# Nanobody replacements against a sigma-70 region 4 protein

The target is an RNA polymerase sigma-70 region 4 domain-containing protein from *Ligilactobacillus agilis*.

Target sequence: MSKFEENKRFLLGYRKIMDKIERLEEKLKVLTDRYELKAQAYSDEPKGGRPATLEDMVIQKEKLESRIAAYYSKSRAIRDKFEKAAEKMDNQTEARILDYYFFEGMTLEQIADELGYTVRHVSRLYHHGLSVIDL

Starting nanobody, numbered sequentially along the chain: QVQLVESGGGLVQAGGSLRLSCAASGSNQQFRSMGWYRQAPGKQRDFLAVIYRHGTSIYADSVKGRFTISRDNAKNTAYLQMNSLKVEDTAVYYCAARVKGGGFLWYWGQGTQVTVSS

The predicted pose of the binder on its target:
């Protein structure tokens, strides 16, 4: 795999992780809402003991939280590696283009508009930047 | 224009406590999440905790049980209560906030120094 392809795959990992965090956060919100509704219903009825379903929901919540924390750490590690490498790049415009593309989710067209360049010029800087960044 | 401003850092003895605050300003932006990270000299910036608008919080294993994140949605402010501080907790602490789903955009504060002496 070329340096370009390796660097692109590594940086696209950030997008994949952030997408996964978002999906897990939605699951956690749904589970949290369901837990609160079921816990409220339990406390409104004079019954002994805590139902096994509430215990299972706590376990499921803790598993989701642990997975999300791990993904936050992993996403930060990718961004840190990029930031260190980007500071050392000869062409800081290339570093800005890579930051916009991989970490802000901008298209090359949007980046071109932002920087006042043609899309073709941004595409060339994007490709060269990925080929030379030392991740 | 959103700005995050951290406060509450300083020097504390090991075993002590500090409370950090992070106030967001310059927008009516609804943050999905607010969080805390830290960076010791020569190390990567580490995730510590995040709290969502609905009050759920998530912690890195390294600080679970010692640190508590909270937020005041009306003030657009997040807090980090740090107890049982250790020399290893010495770092610059950064506030972070995220504003959209599917987006990658984070706002970062300038950082506040926390120094834990033995």
């Amino acid at each position: 795999m070329s340096k370009f392809e390796e660097n692109k795959r590594f940086l696209l990992g950030y997008r994949k992780i952030m997408d996964k965090i978002e999906r897990l956060e939605e699951k956690l919100k749904v589970l949290t809402d369901r837990y609160e509704l079921k816990a409220q219903a339990y406390s409104d009825e004079p019954k002994g003991g805590r139902p096994a379903t509430l215990e299972d929901m706590v376990i499921q919540k803790e598993k989701l939280e642990s997975r999300i924390a791990a993904y936050y750490s992993k996403s930060r590690a990718i961004r840190d590696k990029f930031e260190k490498a980007a500071e050392k790049m000869d062409n800081q415009t290339e570093a800005r283009i890579l930051d916009y593309y991989f970490f802000e989710g901008m298209t090359l067209e949007q980046i071109a508009d932002e920087l006042g360049y043609t899309v073709r010029h941004v595409s060339r800087l994007y490709h060269h930047g990925l080929s030379v960044i030392d991740l | 224009q959103v700005q995050l401003v951290e406060s509450g850092g300083g020097l504390v003895q090991a075993g002590g406590s500090l409370r950090l605050s992070c106030a967001a300003s310059g927008s009516n932006q609804q943050f999905r999440s607010m969080g805390w990270y830290r960076q010791a000299p020569g190390k990567q910036r580490d995730f510590l905790a995040v709290i969502y608008r609905h009050g759920t919080s998530i912690y890195a294993d390294s600080v679970k049980g010692r640190f508590t994140i909270s937020r005041d949605n009306a003030k657009n402010t997040a807090y980090l209560q740090m107890n049982s501080l250790k020399v290893e907790d010495t770092a610059v602490y950064y506030c972070a906030a995220r504003v959209k789903g599917g987006g990658f955009l984070w706002y970062w504060g300038q950082g506040t120094q926390v120094t834990v002496s033995s």

All structures and binding outcomes here are computed predictions, not experimental measurements.

## Round 1: S57->Q/I58->H/G101->S/G102->V

These replacements are predicted to diminish binding sharply, and the starting design remains the baseline. No reliable pose emerges. In the starting binder, CDR2 residue I58 packs against target L28, E65, I68 and A69, while S57 only grazes E65 and the CDR3 glycines make no stable contact. A polar histidine may suit this largely aliphatic patch poorly, although replacing the glycines could also restrict the loop.

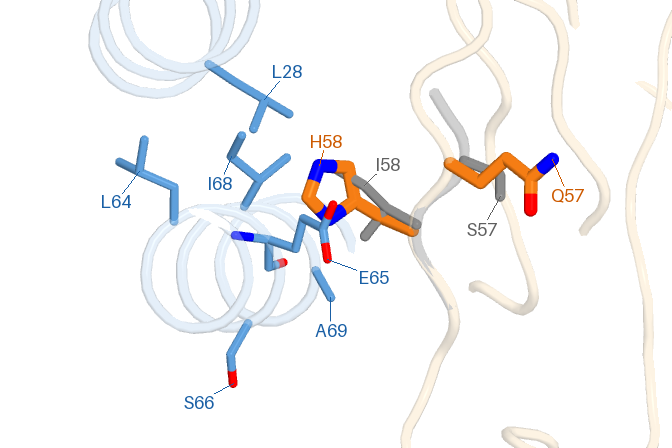
I58->H and S57->Q near target L28, E65, I68 and A69, overlaid on the baseline pose, with old side chains gray, new ones orange and target residues blue. The close-ups each come from a single predicted structure, whose polar contacts are dashed; a bond that most other predictions lack is treated as absent in the text.

## Round 2: R32->K/T56->L/F104->Y

The modelled interface improves, and this variant becomes the baseline. In CDR1, K32 preserves the arginine's salt bridges to target E22 and E25. In CDR2, L56 keeps the threonine's contact with target L28 and also reaches T32. In CDR3, Y104 still packs on target Y14, R15 and M18, but trades F103 and G105 for packing and a hydrogen bond with D19. The added hydroxyl and the larger hydrophobic side chain plausibly outweigh a lost contact between binder Q44 and target D80.

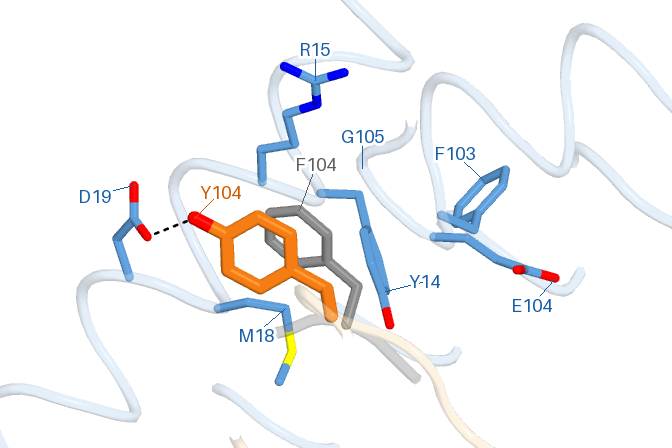
F104->Y beside target Y14, R15, M18 and D19.

## Round 3: S57->R/I58->F

With this pair the modelled interface deteriorates severely, so the baseline is unchanged. The variant cannot be placed with confidence. Phenylalanine is hydrophobic like the binder's I58, but its rigid ring may fit less well among target L28, E65, I68 and A69. The long, charged R57 could also be responsible, despite the nearby target E65.

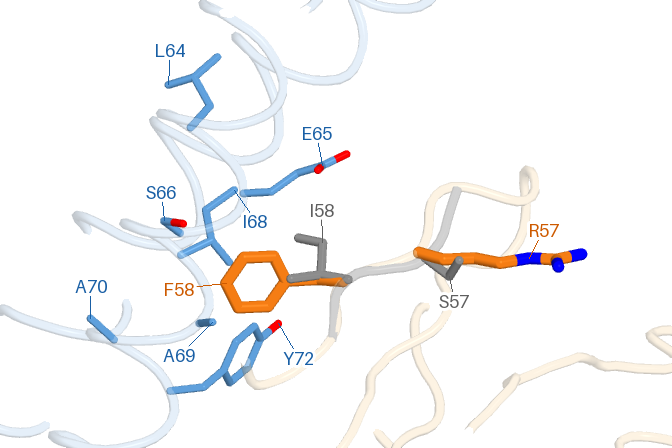
I58->F and S57->R near target E65, I68 and A69, overlaid on the baseline pose.

## Round 4: I58->W/Y104->W/L105->E

Predicted binding diminishes greatly, and the variant is dropped. Without a dependable pose, the causes can only be inferred. Tryptophan adds considerable bulk at binder position 58, and at 104 it removes the hydroxyl that can bond to target D19. Binder L105 rests on target E104, so a glutamate there would bring like charges together.

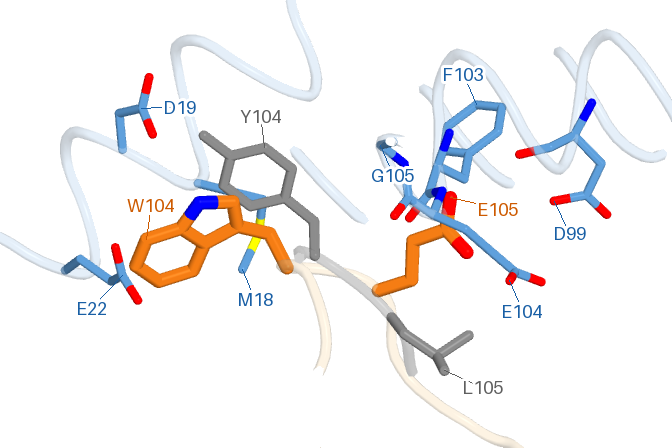
Y104->W and L105->E near target M18, D19 and E104, overlaid on the baseline pose.

## Round 5: S33->F/Y52->N/G102->L/Y104->L

The baseline stands, as this set is predicted to diminish binding by a wide margin. Its placement on the target is uncertain. The replacements remove the binder tyrosines that pack and hydrogen-bond with target E25 (Y52) and D19 (Y104). They also add bulk at S33 and G102, which only brush target Y72 and E104. Lost packing and new crowding are both possible explanations.

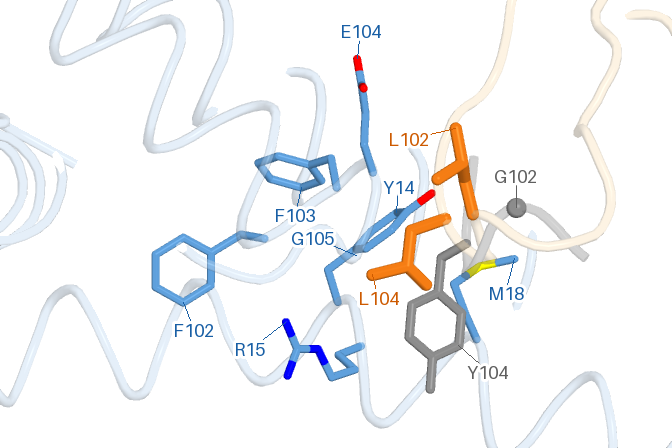
Y104->L and G102->L near target Y14, R15, M18 and E104.

## Round 6: Y52->P/R98->N

The modelled interface deteriorates markedly, and neither replacement is kept. Binder Y52 had hydrogen-bonded to target E25, while R98 formed a salt bridge with it and packed on M18. Neither P52 nor N98 holds a stable contact, and binder K32 loses its bridge to target E22. Gains elsewhere, including a hydrogen bond from binder D61 to target S66, apparently cannot offset this retreat from the acidic patch.

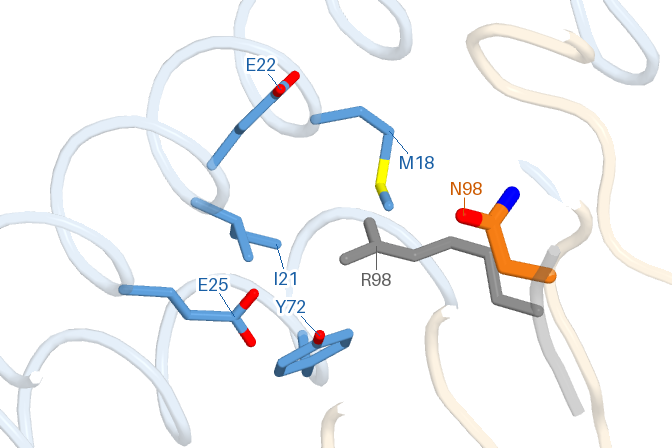
R98->N near target M18, E22 and E25.

## Round 7: H54->D/L105->K

This pair is predicted to boost binding and joins the baseline. In CDR2, H54 only packed against target K29, whereas D54 forms a salt bridge with it. In CDR3, K105 retains the leucine's packing on target E104 and adds a salt bridge, as lysine's hydrocarbon stem and charged tip allow. Each replacement supplies a complementary charge at an existing contact, though their separate contributions are unknown.

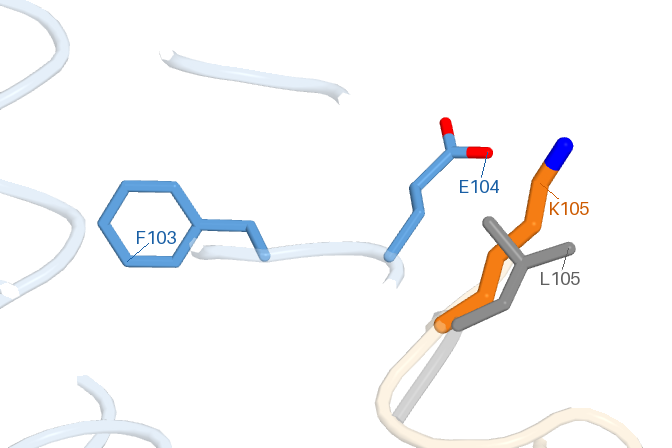
L105->K beside target F103 and E104.

## Round 8: K32->H/D54->Y/R98->L/K105->G

A large deterioration of the modelled interface follows, and the baseline is retained. No credible pose remains. Every replaced binder residue had formed a salt bridge: K32 with target E22, D54 with K29, R98 with E25 and K105 with E104. R98 also touched target M18 and hydrogen-bonded to Y72. Removing so much charge complementarity at once probably accounts for the result.

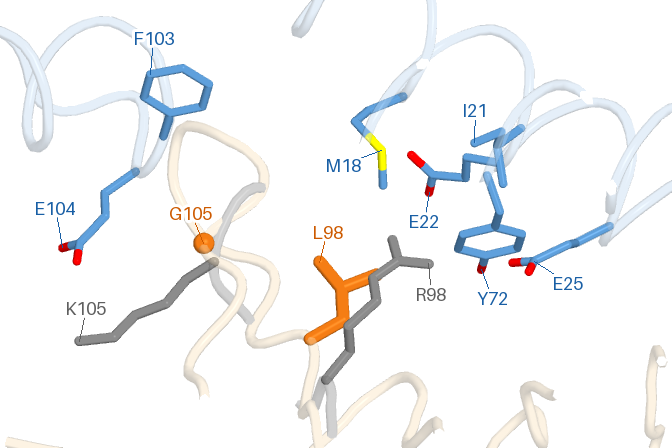
K105->G and R98->L near target M18, E25, Y72 and E104.

## Round 9: L56->I/I58->N/Y104->S/K105->R

These changes are expected to diminish binding substantially and are not carried forward. The model finds no convincing arrangement. Binder I56 and R105 are conservative replacements, but N58 puts a polar amide where isoleucine met target L28 and I68. S104 keeps a hydroxyl yet lacks the ring that spans target Y14, R15, M18 and D19, making lost packing a likely cause.

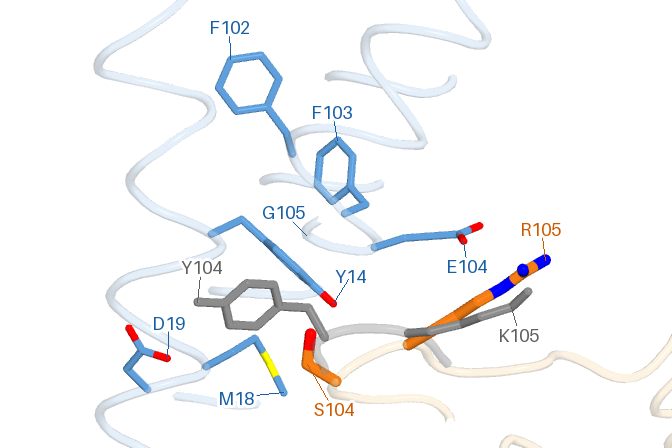
Y104->S and K105->R near target Y14, M18, D19 and E104, overlaid on the baseline pose.

## Round 10: Y52->W/S57->L/Y104->R/K105->R

The modelled interface deteriorates steeply, leaving the baseline in place. The pose is unresolved. Binder W52 is larger than the tyrosine that met target E25, and L57 adds bulk near E65. Arginine at binder position 104 could pair with target D19, but would exchange aromatic packing for a positive charge beside R15.

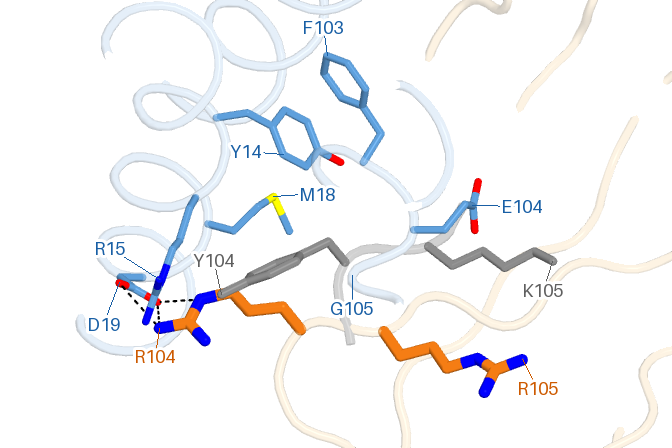
Y104->R and K105->R near target R15, D19 and E104.

## Round 11: K32->Y/Y52->L/I58->V/G101->K

Together these replacements improve the modelled interface and define a new baseline. Binder Y32 gives up the lysine's bridge to target E22 and hydrogen-bonds to K29. L52 packs on target E25 without the former hydrogen bond, and the smaller V58 keeps E65 and I68 while releasing L28 and A69. Where glycine had no stable contact, K101 packs on target E22 and forms a salt bridge with E26, albeit close to the like-charged K29.

Binder L56, D61 and W108 gain contacts with target K29, S66 and R79, respectively, while binder R45 loses its bond to target D80 and R98 leaves M18. The new charge pair and a better fit of the smaller CDR2 side chains may both contribute.

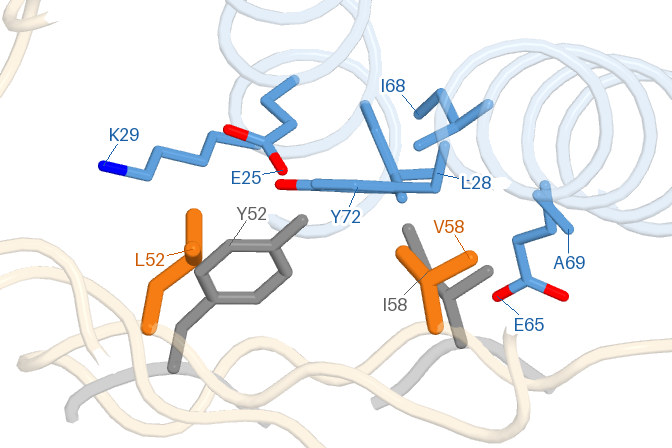
I58->V and Y52->L near target E25, L28, E65 and I68.

## Round 12: V58->I/G102->L/Y104->R

Predicted binding diminishes, and the baseline holds. Binder I58 adds packing on target E25 and L28, but L102 loses the glycine's backbone hydrogen bond to E22, which K101 also stops packing against. R104 forms a salt bridge with target D19, yet sits near the like-charged R15 and gives up the tyrosine's contacts with Y14, M18, E104 and G105. The CDR3 losses appear to outweigh the gains.

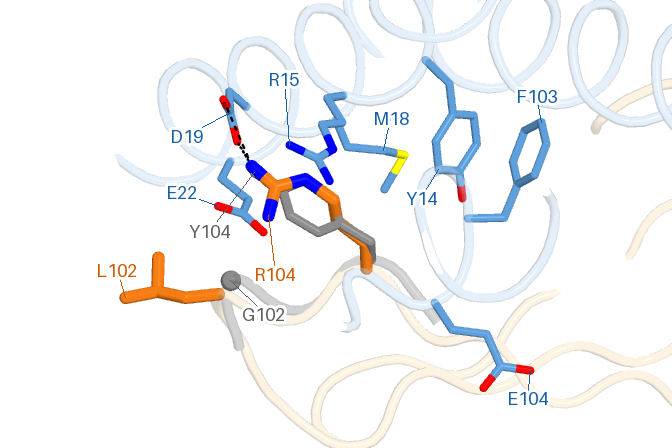
Y104->R and G102->L near target R15, D19 and E22.

## Round 13: Q29->S/Y104->F/K105->Y/W106->D

Here the modelled interface deteriorates, so the variant is set aside. Binder position 29 has no steady contact in either form. F104 still packs around target Y14 and R15 but loses M18 and the hydrogen bond to D19. Y105 abandons the salt bridge with target E104 and takes over the packing on M18 and Y72 that W106 had provided, while D106 makes no lasting contact. That compensation seems insufficient, especially as binder Y32 also loses target K29.

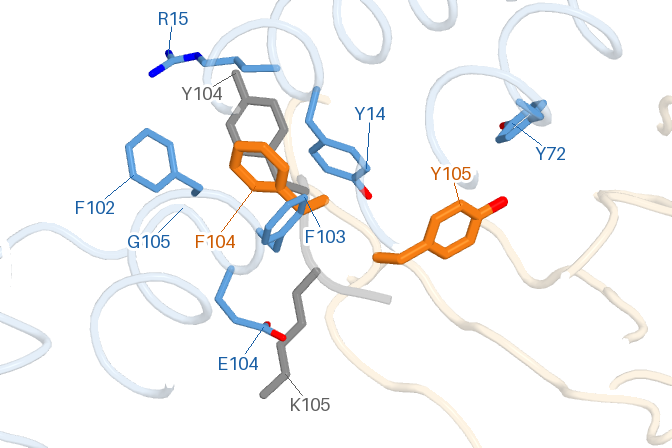
Y104->F and K105->Y near target Y14, R15, Y72 and E104.

## Round 14: Y32->K/V58->F/K105->R

The combination is predicted to diminish binding and is not adopted. Binder K32 trades the hydrogen bond to target K29 for salt bridges with E22 and E25, and R105 preserves the pairing with E104. F58 adds packing on target E25 and L28, so a ring can be accommodated here. However, binder D61 and K64 lose their polar contacts with target S66 and E65. The ring may displace this framework segment, but the contacts do not settle the cause.

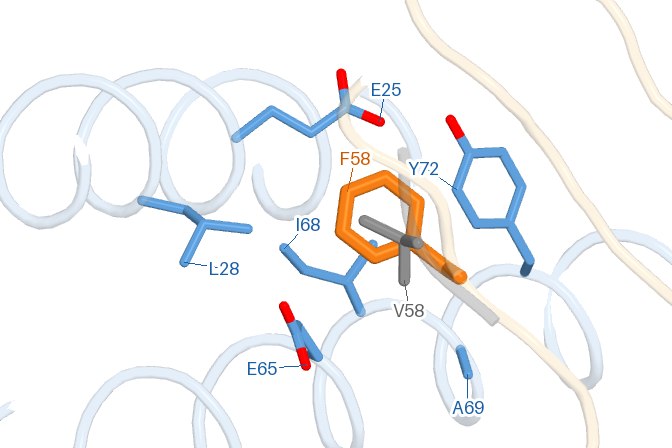
V58->F among target E25, L28, E65 and I68.

## Round 15: V50->M/D54->V/R98->T/Y104->P

Binding is predicted to diminish drastically, and the baseline persists. No trustworthy pose is obtained. Binder V54 and T98 cannot reproduce the salt bridges to target K29 and E22, and M50 lengthens a side chain already touching Y72. P104 removes the aromatic ring and the backbone NH, probably undermining the hold on target Y14 through D19.

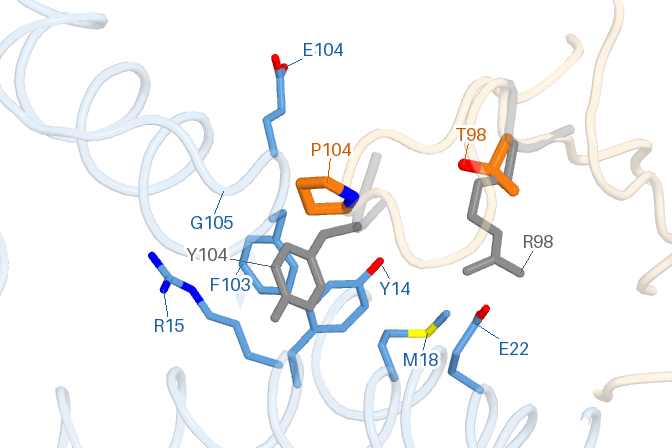
Y104->P and R98->T near target Y14, M18 and E22, overlaid on the baseline pose.

## Round 16: Y32->N/V58->T/Y104->N

These small polar replacements cause the modelled interface to deteriorate and are discarded. Binder T58 keeps the contacts of the similarly shaped valine with target E65 and I68, but N32 no longer engages K29. N104 exchanges the tyrosine's broad contact for only backbone hydrogen bonding with target E104, and binder R98 loses its bridge to E22. Asparagine seems too short to stand in for either tyrosine.

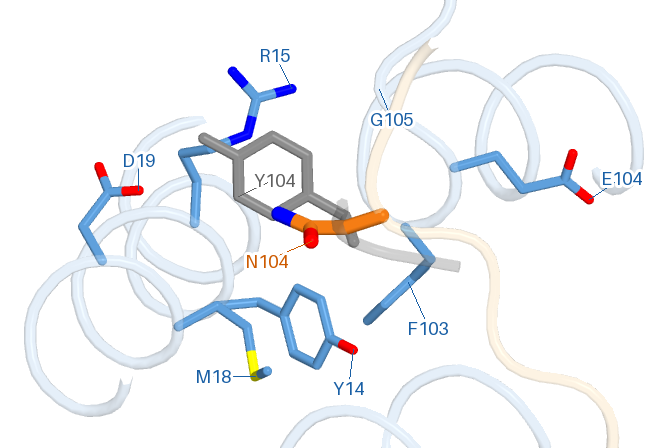
Y104->N near target Y14, D19 and E104.

## Round 17: L52->V/K101->E/Y104->R/W106->R

The modelled interface deteriorates greatly, and the baseline is kept. The binder adopts a different pose, with V52 on target I59, E101 bonded to Q60, R104 grazing A52, and R106 engaging E45, R50 and A52. The original site is probably disfavored because E101 would face the acidic target E22 and E26, and because the binder rings that packed on target M18 are gone.

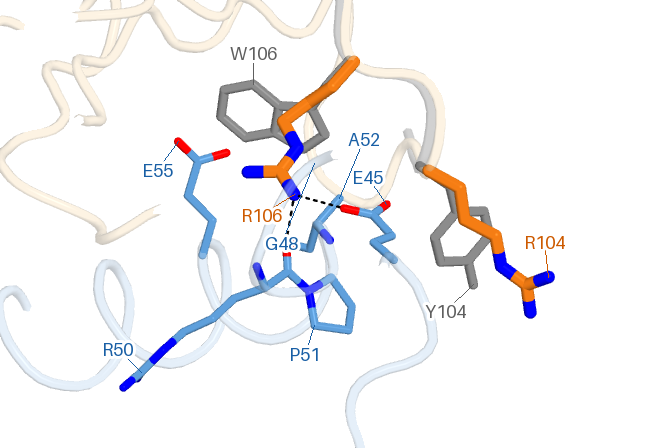
Y104->R and W106->R near target E45, R50 and A52, with the baseline binder overlaid on the variant's pose.

## Round 18: L52->V/R98->T

This pair is predicted to diminish binding strongly, so the baseline stays. Binder V52 scarcely reaches target E25, and T98 loses the salt bridge to E22 without finding another partner. Binder K100 pairs with target E22 instead and W106 bonds to Y14, but Y32 and L56 lose target K29 and F47 loses S73. Shortening these side chains appears to loosen the surrounding interface as well.

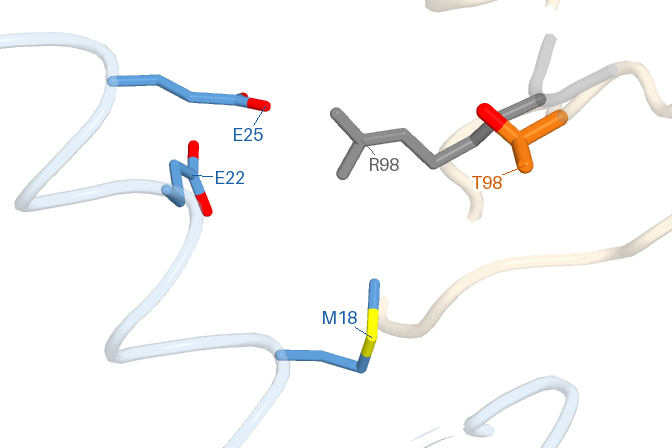
R98->T near target M18, E22 and E25.

## Overall best design

The round 11 design is the best, with a confident modelled interface and far better predicted binding than the start. It carries R32->Y/Y52->L/H54->D/T56->L/I58->V/G101->K/F104->Y/L105->K.

Final sequence: QVQLVESGGGLVQAGGSLRLSCAASGSNQQFYSMGWYRQAPGKQRDFLAVILRDGLSVYADSVKGRFTISRDNAKNTAYLQMNSLKVEDTAVYYCAARVKKGGYKWYWGQGTQVTVSS

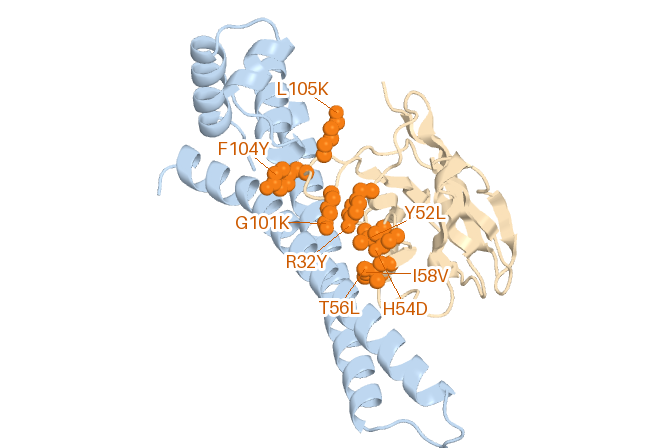
The final complex, with the target pale blue, the binder pale orange and side chains that differ from the start as orange spheres.

## What the target wants from a binder

Because no replacement is tested alone, these preferences are inferences. The predictions favor complementary charges: binder R98 and K101 against target E22 and E26, K105 against E104, and D54 against K29, which binder Y32 also hydrogen-bonds. They favor tyrosine at binder position 104, combining packing on target R15 and M18 with a hydrogen bond to D19, and W106 against target M18 and Y72.

In CDR2, the predictions favor aliphatic side chains of suitable length: L52 on target E25, L56 on L28 and K29, and V58 on E65 and I68. The binder's unchanged Y37, F47, V50 and W108 cover the target helix around Y72 and R76, while D61 and K64 add polar contacts with target S66 and E65.

The predictions disfavor variants that lose binder R98, shorten position 52 below leucine, put aromatic or polar residues at 58, replace G102 with a bulky residue, or remove Y104. Acidic residues at binder positions 101, 105 and 106 likewise appear only in variants predicted to bind less well.